Reading the interface between a nanobody and a bacterial ATPase

The target is a bacterial ATPase, or possibly one domain of it: MSHVIALMEKEAGLGYRLAGVDVRETPTPGEMGRQAMSLSRDPGVRLVILDEEIFRGLPEALQRTLEESRSPLYVPVPSLPLRKGAPRPEEYVARLIRRAVGYQIRIRR

The binder is a nanobody, which starts as: QVQLQESGGGLVQAGGSLRLSCAASGSTEKIYLMGWYRQAPGKQREFVAISDGEEPFYAGSVKGRFTISRDNAKNTVYLQMNSLEPEDTAVYYCNVLSSDDYYWGQGTQVTVSA

Structure prediction before any mutation:
């Protein structure tokens, strides 16, 4: 049974919350790093979505370590502006989750 | 601002042990993670171990041989390195990750002779 957590600042998380994703507010690289490490020890967590802008504020060696993790899978994603031109936030988030699941399947080979 | 003072590096024969220390001073209230990274000549800096004060997380290459610990009262992180191998030869860097930034120590050389 997979559990999906999103780590990002409050406004970036709104679309994920509308799609029913558990969002943990991590407005800074330090808070994101702490949460990411804590989640690595939780066997119920399969996928962690990270706001890419904040994630890139971590030391590069730590970024590589998290990107190589297979359980849970850490997936940095670009910040999504909740605005015009794009589908509803729910549709966008569902699309991102489907890509993240596909990425996990590819890596598990 | 956070300042880091590393110590404990040196030369040791394979199979030996060393203990590294890193003391943080300055604005230490917002420290989330303290840890160790290393860089061998001609290689990228790589992750070794980090601690949030509760449980450690290790790179696979050092798990079981290295132990990280923290003394929060002294804002100091330690790396106990056992069963050292020549491939552990590197400059070891302390890192402190605060809310908005991270800070590196100057590095301490560890050399493991065959």
């Amino acid at each position: 049974m997979s559990h999906v957590i999103a780590l990002m600042e409050k406004e970036a998380g709104l679309g994920y919350r509308l799609a029913g994703v558990d969002v943990r507010e991590t407005p800074t690289p330090g808070e994101m790093g702490r949460q990411a490490m804590s989640l690595s020890r939780d066997p119920g967590v399969r996928l962690v979505i990270l706001d890419e802008e904040i994630f890139r504020g971590l030391p590069e060696a730590l970024q590589r370590t998290l990107e190589e993790s297979r359980s849970p899978l850490y997936v940095p994603v670009p910040s999504l502006p909740l605005r015009k031109g794009a589908p509803r936030p729910e549709e966008y988030v569902a699309r991102l989750i489907r890509r993240a699941v596909g990425y996990q399947i590819r890596i598990r080979r | 601002q956070v300042q880091l003072q590393e110590s404990g590096g040196g030369l040791v024969q394979a199979g030996g042990s060393l203990r590294l220390s890193c003391a943080a001073s300055g604005s230490t209230e917002k420290i989330y993670l303290m840890g160790w990274y290393r860089q061998a000549p001609g290689k990228q800096r790589e992750f070794v171990a980090i601690s949030d004060g509760e449980e450690p997380f290790y790179a696979g290459s050092v798990k079981g041989r290295f132990t990280i610990s923290r003394d929060n009262a002294k804002n100091t992180v330690y790396l106990q390195m056992n069963s050292l191998e020549p491939e552990d030869t590197a400059v070891y860097y302390c890192n402190v990750l605060s809310s908005d930034d991270y800070y590196w120590g100057q590095g301490t050389q560890v050399t493991v002779s065959a």

Residues are numbered sequentially along each chain, not by an antibody scheme. Every structure and outcome here is computed, judged from how a predictive model rates the interface, with nothing measured in a laboratory.

The site is largely helical. One stretch of the target runs from Thr28 and Gly30 past Arg34 and Met37 to Arg41, and faces the binder's three recognition loops, CDR1 to CDR3. Another, from Leu58 and Pro59 to Thr65, mostly meets the binder's framework and CDR3. Each variant is built on and compared with the baseline, the best design so far.

What happens if we make Leu33His, Asp52Thr and Phe57Thr together in the binder? Leu33 rests on target Gly33 and Met37, Asp52 forms a salt bridge with target Arg41, and Phe57 lies against target Met37 and Thr65. The variant is predicted to bind much more weakly, and it has no reliable placement on the target. Losing two hydrophobic side chains and a charge pair is a plausible cause, but their shares cannot be separated.

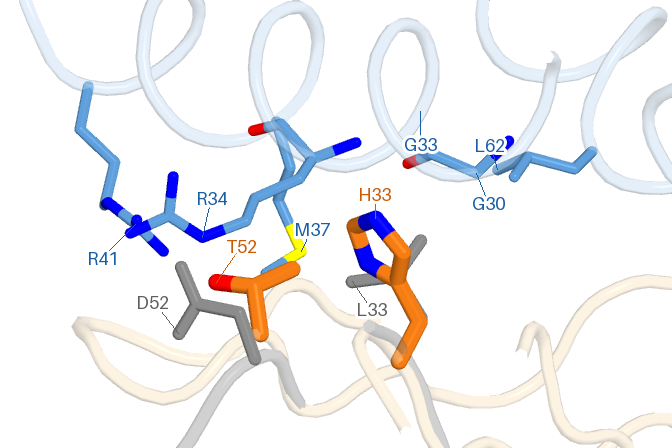
Leu33His and Asp52Thr are overlaid on the baseline pose near target Met37 and Arg41, with old side chains gray, new ones orange and target residues blue. Dashes in these pictures mark polar contacts in a single prediction; only those that persist from model to model count as bonds in the text.

What about Asp52Asn alone, at the CDR2 residue that pairs with target Arg41? This replacement is predicted to impair binding severely, leaving the binder's position uncertain. Asparagine has nearly the shape of aspartate but is neutral, so the negative charge is probably what matters.

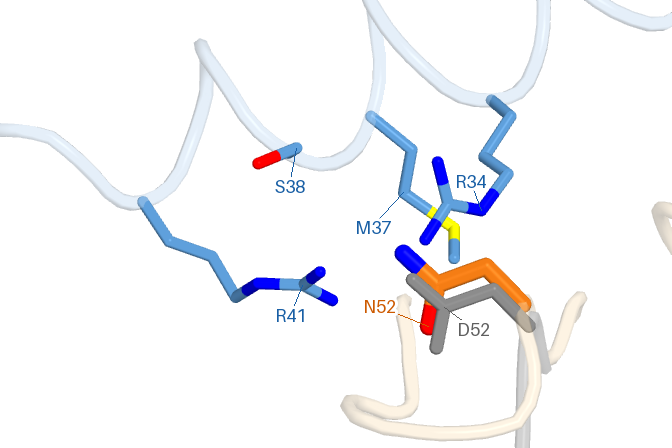
Asp52Asn is overlaid on the baseline pose beside target Arg34 and Arg41.

How does Tyr102Trp fare in CDR3, where the tyrosine leans on target Leu58 and Pro59? Binding is predicted to be weaker. There is no trustworthy pose to inspect, but the larger indole may fit this loop less well than a single ring does.

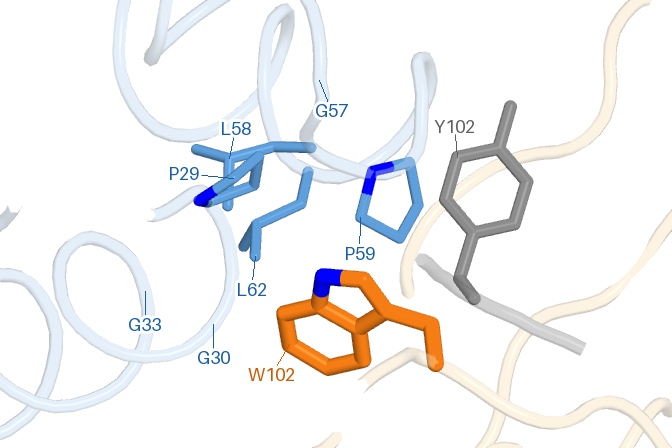
Tyr102Trp is shown with target Gly57, Leu58 and Pro59.

Suppose we combine Asp52Gln, Leu97Gln and Tyr102Glu, at binder residues that meet target Arg41, Gly30 and the Leu58–Pro59 pair, respectively? The prediction is far weaker binding, with no settled arrangement. The salt-bridging charge is gone and two packing side chains become much more polar, and any of these could be responsible.

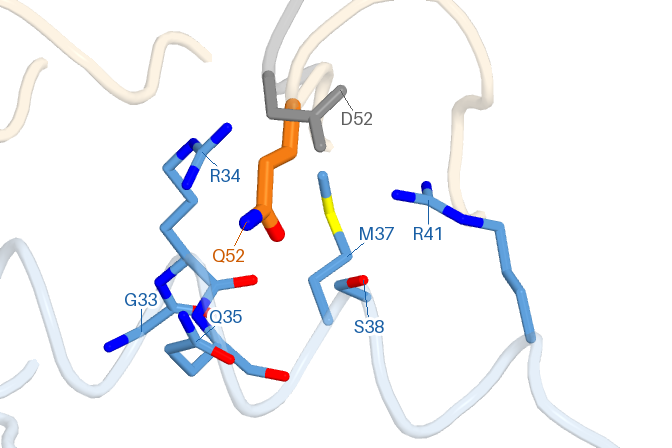
Asp52Gln is superimposed on the baseline pose near target Arg34, Met37 and Arg41.

Binder Ser51 only grazes target Met37, so what should we expect from Ser51Lys? It is predicted to impair binding greatly, and no dependable complex emerges. The old contact is too slight to explain this. Perhaps a long, positive side chain disturbs CDR2 or is repelled by the target's arginines.

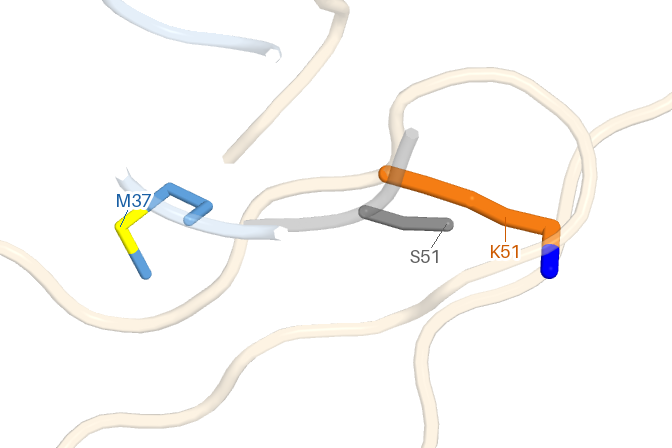
Ser51Lys is shown with target Met37.

And Ile50Lys next door, where the binder's isoleucine sits against target Met37? This variant is also predicted to bind much more weakly, and its contacts cannot be read with confidence. Methionine offers a greasy surface, and covering it with lysine would likely bury a charge without a partner.

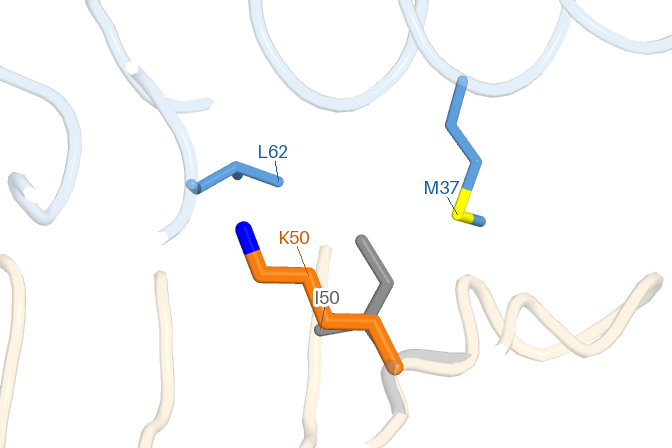
Ile50Lys is laid onto the baseline pose beside target Met37 and Leu62.

What follows from Leu33Asn, Asn95Tyr and Leu97Asn? Binder Leu33 covers target Gly33 and Met37, Asn95 brushes target Pro59, and Leu97 lies on target Gly30. Together the replacements are predicted to impair binding heavily, without a credible pose. Glycines leave the helix backbone open to close packing, which leucine may supply better than asparagine, though the bulky new tyrosine could also contribute.

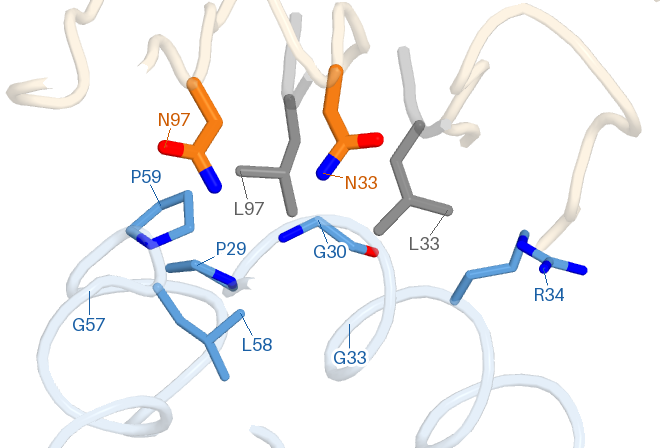
Leu97Asn and Leu33Asn appear with target Gly30, Gly33 and Pro59.

What does Ile31Asp do, at a CDR1 position with no steady target contact? It is predicted to improve binding greatly, and this variant becomes the baseline. Asp31 makes a backbone-mediated hydrogen bond with target Arg34. Elsewhere, binder Tyr32 stops resting on that arginine, and binder Leu97 gains contact with target Pro59. An acid probably suits this positive neighbourhood better than an unengaged hydrophobic side chain does.

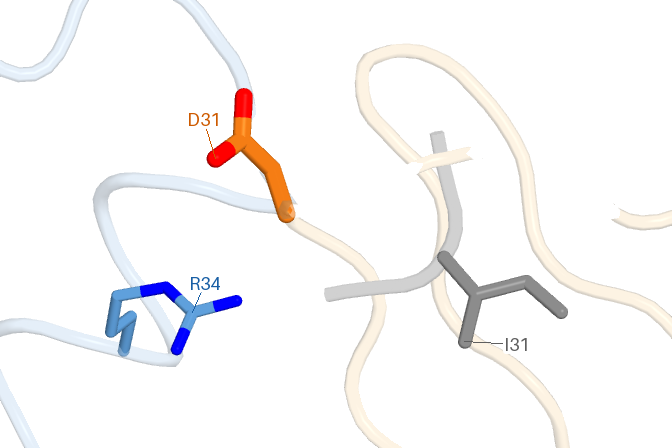
Ile31Asp is shown beside target Arg34, with the earlier binder laid onto the variant's pose.

With Asp31 carried forward, how do Phe57Leu, Ser99Gly and Asp100Ser fare? Binder Phe57 now touches target Met37, Ser40 and Thr65. Ser99 rests on target Thr28 and has backbone hydrogen bonds with it and Gly30, while Asp100 skims target Thr28 and Pro29. The variant is predicted to bind more weakly. Leu57 shifts to target Ala61, Leu62 and Thr65, Gly99 keeps only the Gly30 bond, and Ser100 stays peripheral. Other contacts rearrange, with binder Tyr37 leaving target Pro59 and Ala61 as binder Ile50 and Phe47 take them up. Glycine may loosen CDR3, but its effect is not isolated.

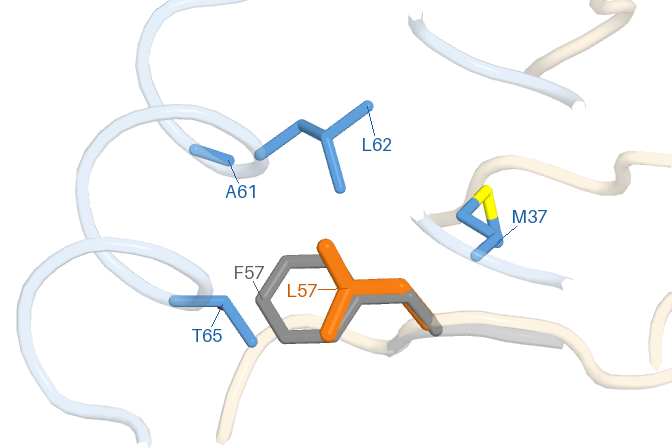
Phe57Leu appears among target Met37, Ala61, Leu62 and Thr65, with the earlier binder laid onto the variant's pose.

What of Asp52Glu, Pro56Glu and Asn95Thr? Binder Asp52 pairs with target Arg41 and has a backbone hydrogen bond with target Arg34, while Pro56 and Asn95 lightly touch target Arg41 and Pro59, respectively. Predicted binding falls sharply, and the pose is unresolved. More negative charge is evidently no guarantee. The reach of the acid or the stiffness of the proline may matter, as may the change at 95.

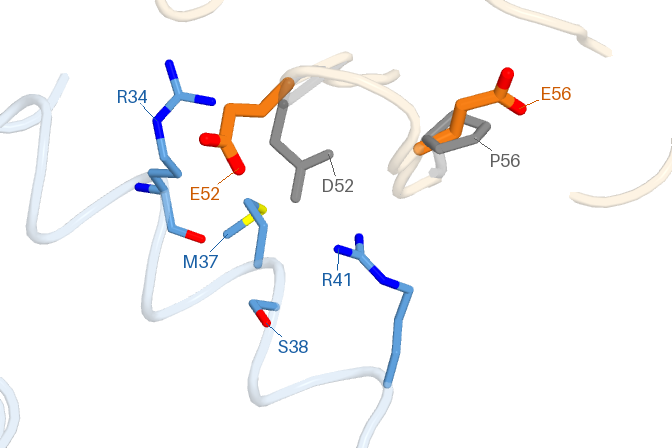
Asp52Glu and Pro56Glu are overlaid on the baseline pose near target Arg34 and Arg41.

How does the binder respond to Ser99Arg, at its contact with target Thr28 and Gly30? Predicted binding is essentially unchanged, and the baseline keeps serine. Arg99 preserves both backbone hydrogen bonds and the packing against Thr28, which suggests that much of this contact depends on the main chain.

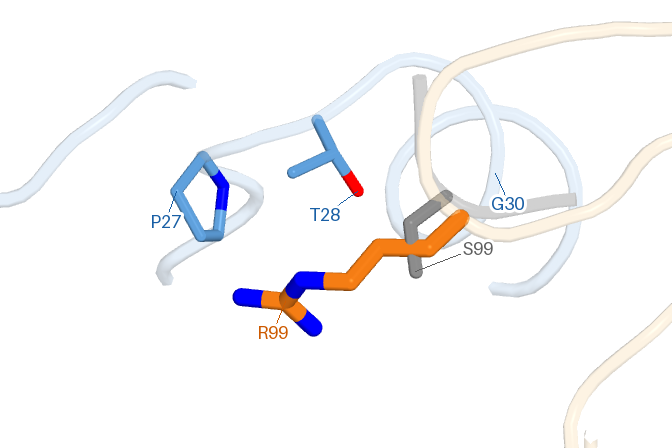
Ser99Arg is shown with target Pro27, Thr28 and Gly30.

Where do Glu55Leu, Leu97Asp and Tyr102His take us? Binder Glu55 lies against target Arg41 with a backbone hydrogen bond, Leu97 spans target Pro29, Gly30 and Pro59, and Tyr102 covers target Leu58 and Pro59. The set is predicted to impair binding drastically, and no firm placement results. Aspartate seems a poor match for a patch of prolines and glycine, although the other replacements may share the blame.

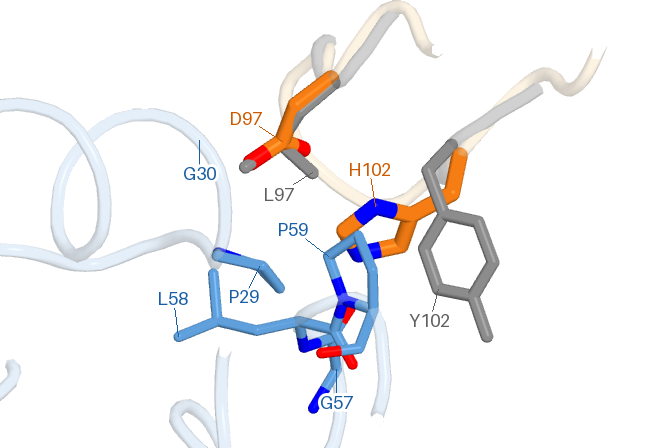
Leu97Asp and Tyr102His are superimposed on the baseline pose near target Pro29, Gly30, Leu58 and Pro59.

What about Asp100Ser by itself, where the binder just reaches target Thr28 and Pro29? The variant is predicted to bind about as tightly as the baseline and is not kept. Ser100 merely grazes Pro29, so this edge position seems to contribute little.

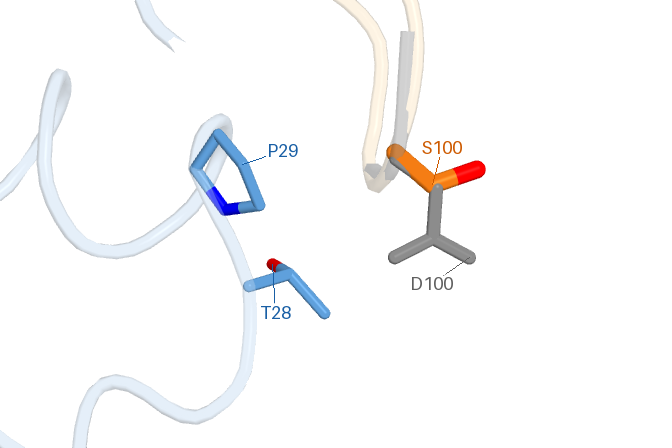
Asp100Ser is shown beside target Thr28 and Pro29.

What would you expect from Glu54Met, Phe57Tyr and Ser99Ala? Binder Glu54 has no steady partner, Phe57 meets target Met37, Ser40 and Thr65, and Ser99 engages target Thr28 and Gly30. Much weaker binding is predicted. Yet Met54 remains unengaged, Ala99 keeps the serine's contacts, and Tyr57 loses only Thr65. These small differences do not explain so large an effect.

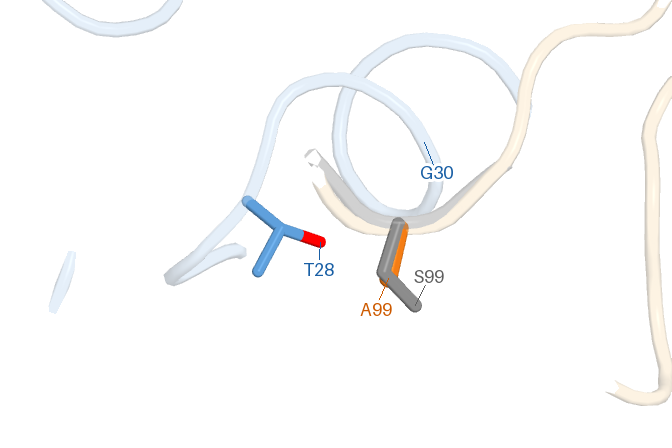
Ser99Ala is shown with target Thr28 and Gly30.

How about Asp52Trp, Ser99Phe and Tyr102Phe? Binder Asp52 engages target Arg34 and Arg41, Ser99 meets target Thr28 and Gly30, and Tyr102 rests on target Leu58 and Pro59. This variant is predicted to bind far more weakly and cannot be placed reliably. Given Asp52Asn, losing the acid might be enough, so we learn little about either phenylalanine.

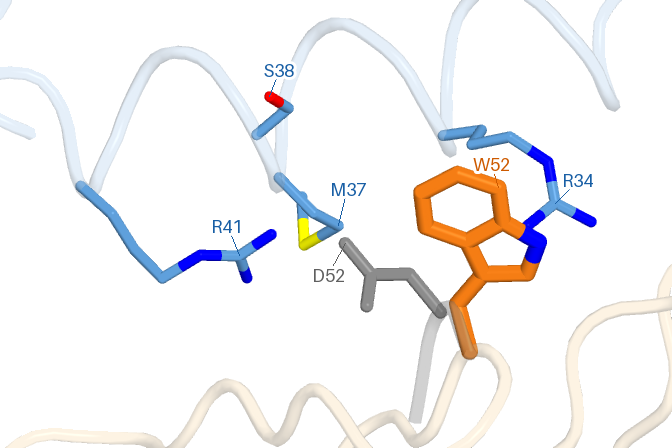
Asp52Trp is laid onto the baseline pose near target Arg34, Met37 and Arg41.

What does Leu97Pro do, where the binder's leucine bridges target Pro29, Gly30 and Pro59? It is predicted to impair binding severely, with no convincing pose. Proline is nonpolar too, but it has less reach, restricts the backbone and lacks an amide hydrogen. It may both lose the packing and distort CDR3.

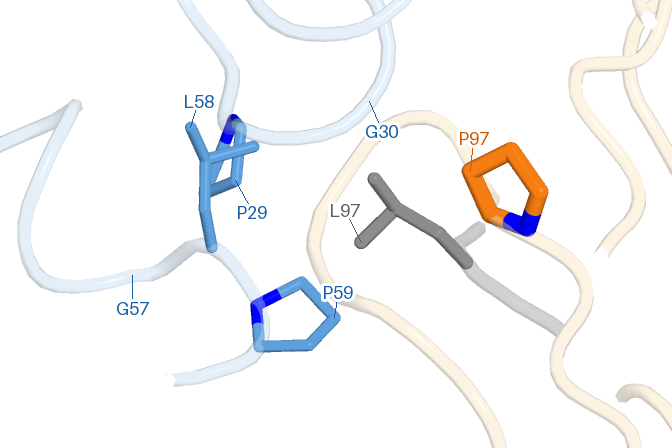
Leu97Pro appears with target Pro29, Gly30 and Pro59.

What comes of Pro56Thr, Phe57Leu and Asp100Ser? Binder Pro56 skims target Arg41, Phe57 lies on target Met37, Ser40 and Thr65, and Asp100 brushes target Thr28 and Pro29. The variant is predicted to bind more tightly, and all three replacements enter the baseline. Thr56 lightly touches Met37 and Arg41, Leu57 keeps only Met37, and Ser100 grazes Pro29. The clearer gains lie elsewhere, as binder Asp31 forms a salt bridge with target Arg34 and binder Glu55 reaches target Ser38. Recall that Phe57Leu and Asp100Ser gave weaker predicted binding alongside Ser99Gly. Removing the proline may let CDR2 settle differently, but keeping Ser99 may count too.

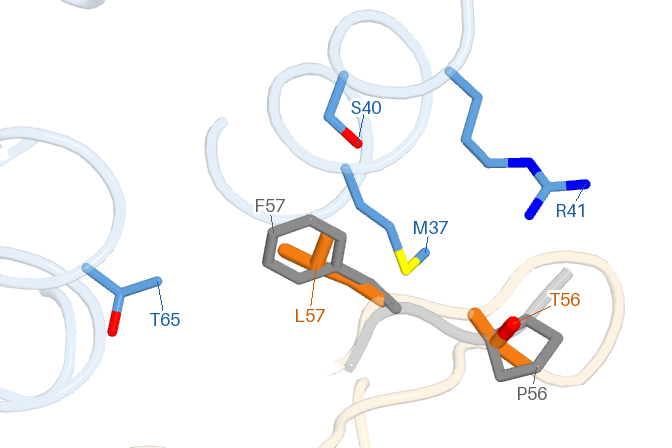
Phe57Leu and Pro56Thr are shown with target Met37, Ser40, Arg41 and Thr65.

On this baseline, how do Asp52Arg, Leu57Gly and Tyr102His fare? Binder Asp52 now forms its salt bridge with target Arg34 and, like Leu57, touches target Met37, while Tyr102 remains on target Leu58 and Pro59. The combination is predicted to impair binding greatly, and its contacts are uncertain. Arginine facing arginine probably brings repulsion, and the smaller residues at 57 and 102 may give up packing as well.

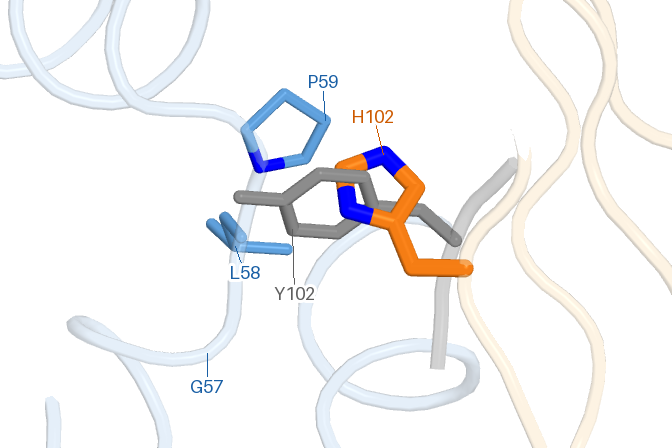
Tyr102His is overlaid on the baseline pose beside target Gly57, Leu58 and Pro59.

What about Ser99Met, where the binder's serine rests on target Thr28 and bonds backbone to backbone with target Gly30? The variant is predicted to bind more weakly, so serine stays. Met99 keeps the Gly30 bond but trades packing on Thr28 for a backbone hydrogen bond, and binder Thr56 gains one with target Arg41. The lost packing may matter, but size alone is an unlikely cause, since arginine was tolerated on the earlier baseline.

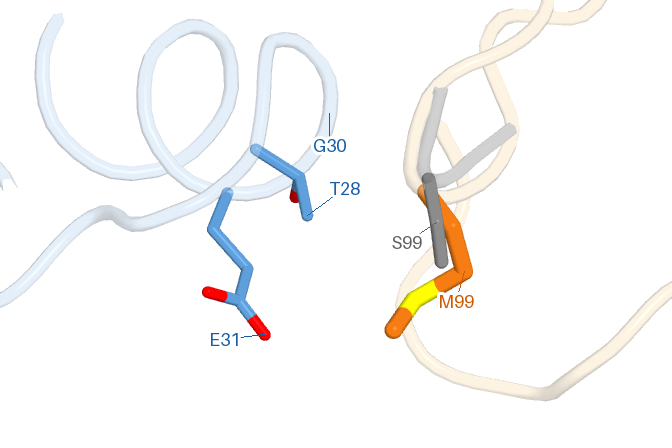
Ser99Met is shown with target Thr28, Gly30 and Glu31.

The best design overall carries Ile31Asp, Pro56Thr, Phe57Leu and Asp100Ser. Its interface is modelled with confidence, and it is predicted to bind much more tightly than the starting nanobody. Its sequence is: QVQLQESGGGLVQAGGSLRLSCAASGSTEKDYLMGWYRQAPGKQREFVAISDGEETLYAGSVKGRFTISRDNAKNTVYLQMNSLEPEDTAVYYCNVLSSSDYYWGQGTQVTVSA

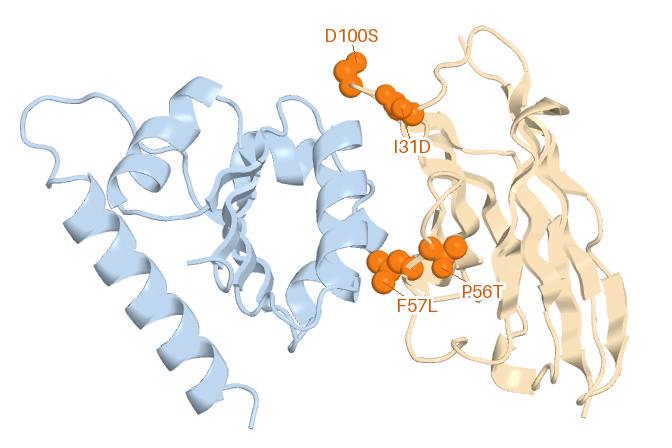
The whole final complex is shown with the target pale blue, the binder pale orange and the side chains that differ from the start as orange spheres.

So what does this target want from a binder? The predictions favor well-placed acids facing its arginines, with binder Asp31 and Asp52 at target Arg34 and binder Glu55 at target Arg41. Single replacements support the two aspartates most directly. Beside these charges the predictions favor nonpolar packing, with binder Ile50 and Leu57 on target Met37, Leu33 over target Gly33, Leu97 across target Pro29, Gly30 and Pro59, and Tyr102 on target Leu58 and Pro59. The framework's Tyr37, Phe47 and Trp104 add aromatic contacts along the target's Pro59 to Thr65 stretch, though they were never varied. Binder position 99 supplies a backbone bond to target Gly30, with serine or arginine serving about equally, and position 100 accepts aspartate or serine.

The predictions argue against neutralizing binder Asp52, placing lysine at 50 or 51, putting proline at 97, or enlarging Tyr102 to tryptophan. Polar replacements for Leu33 and Leu97 also look unfavorable, although that evidence comes only from variants with several changes.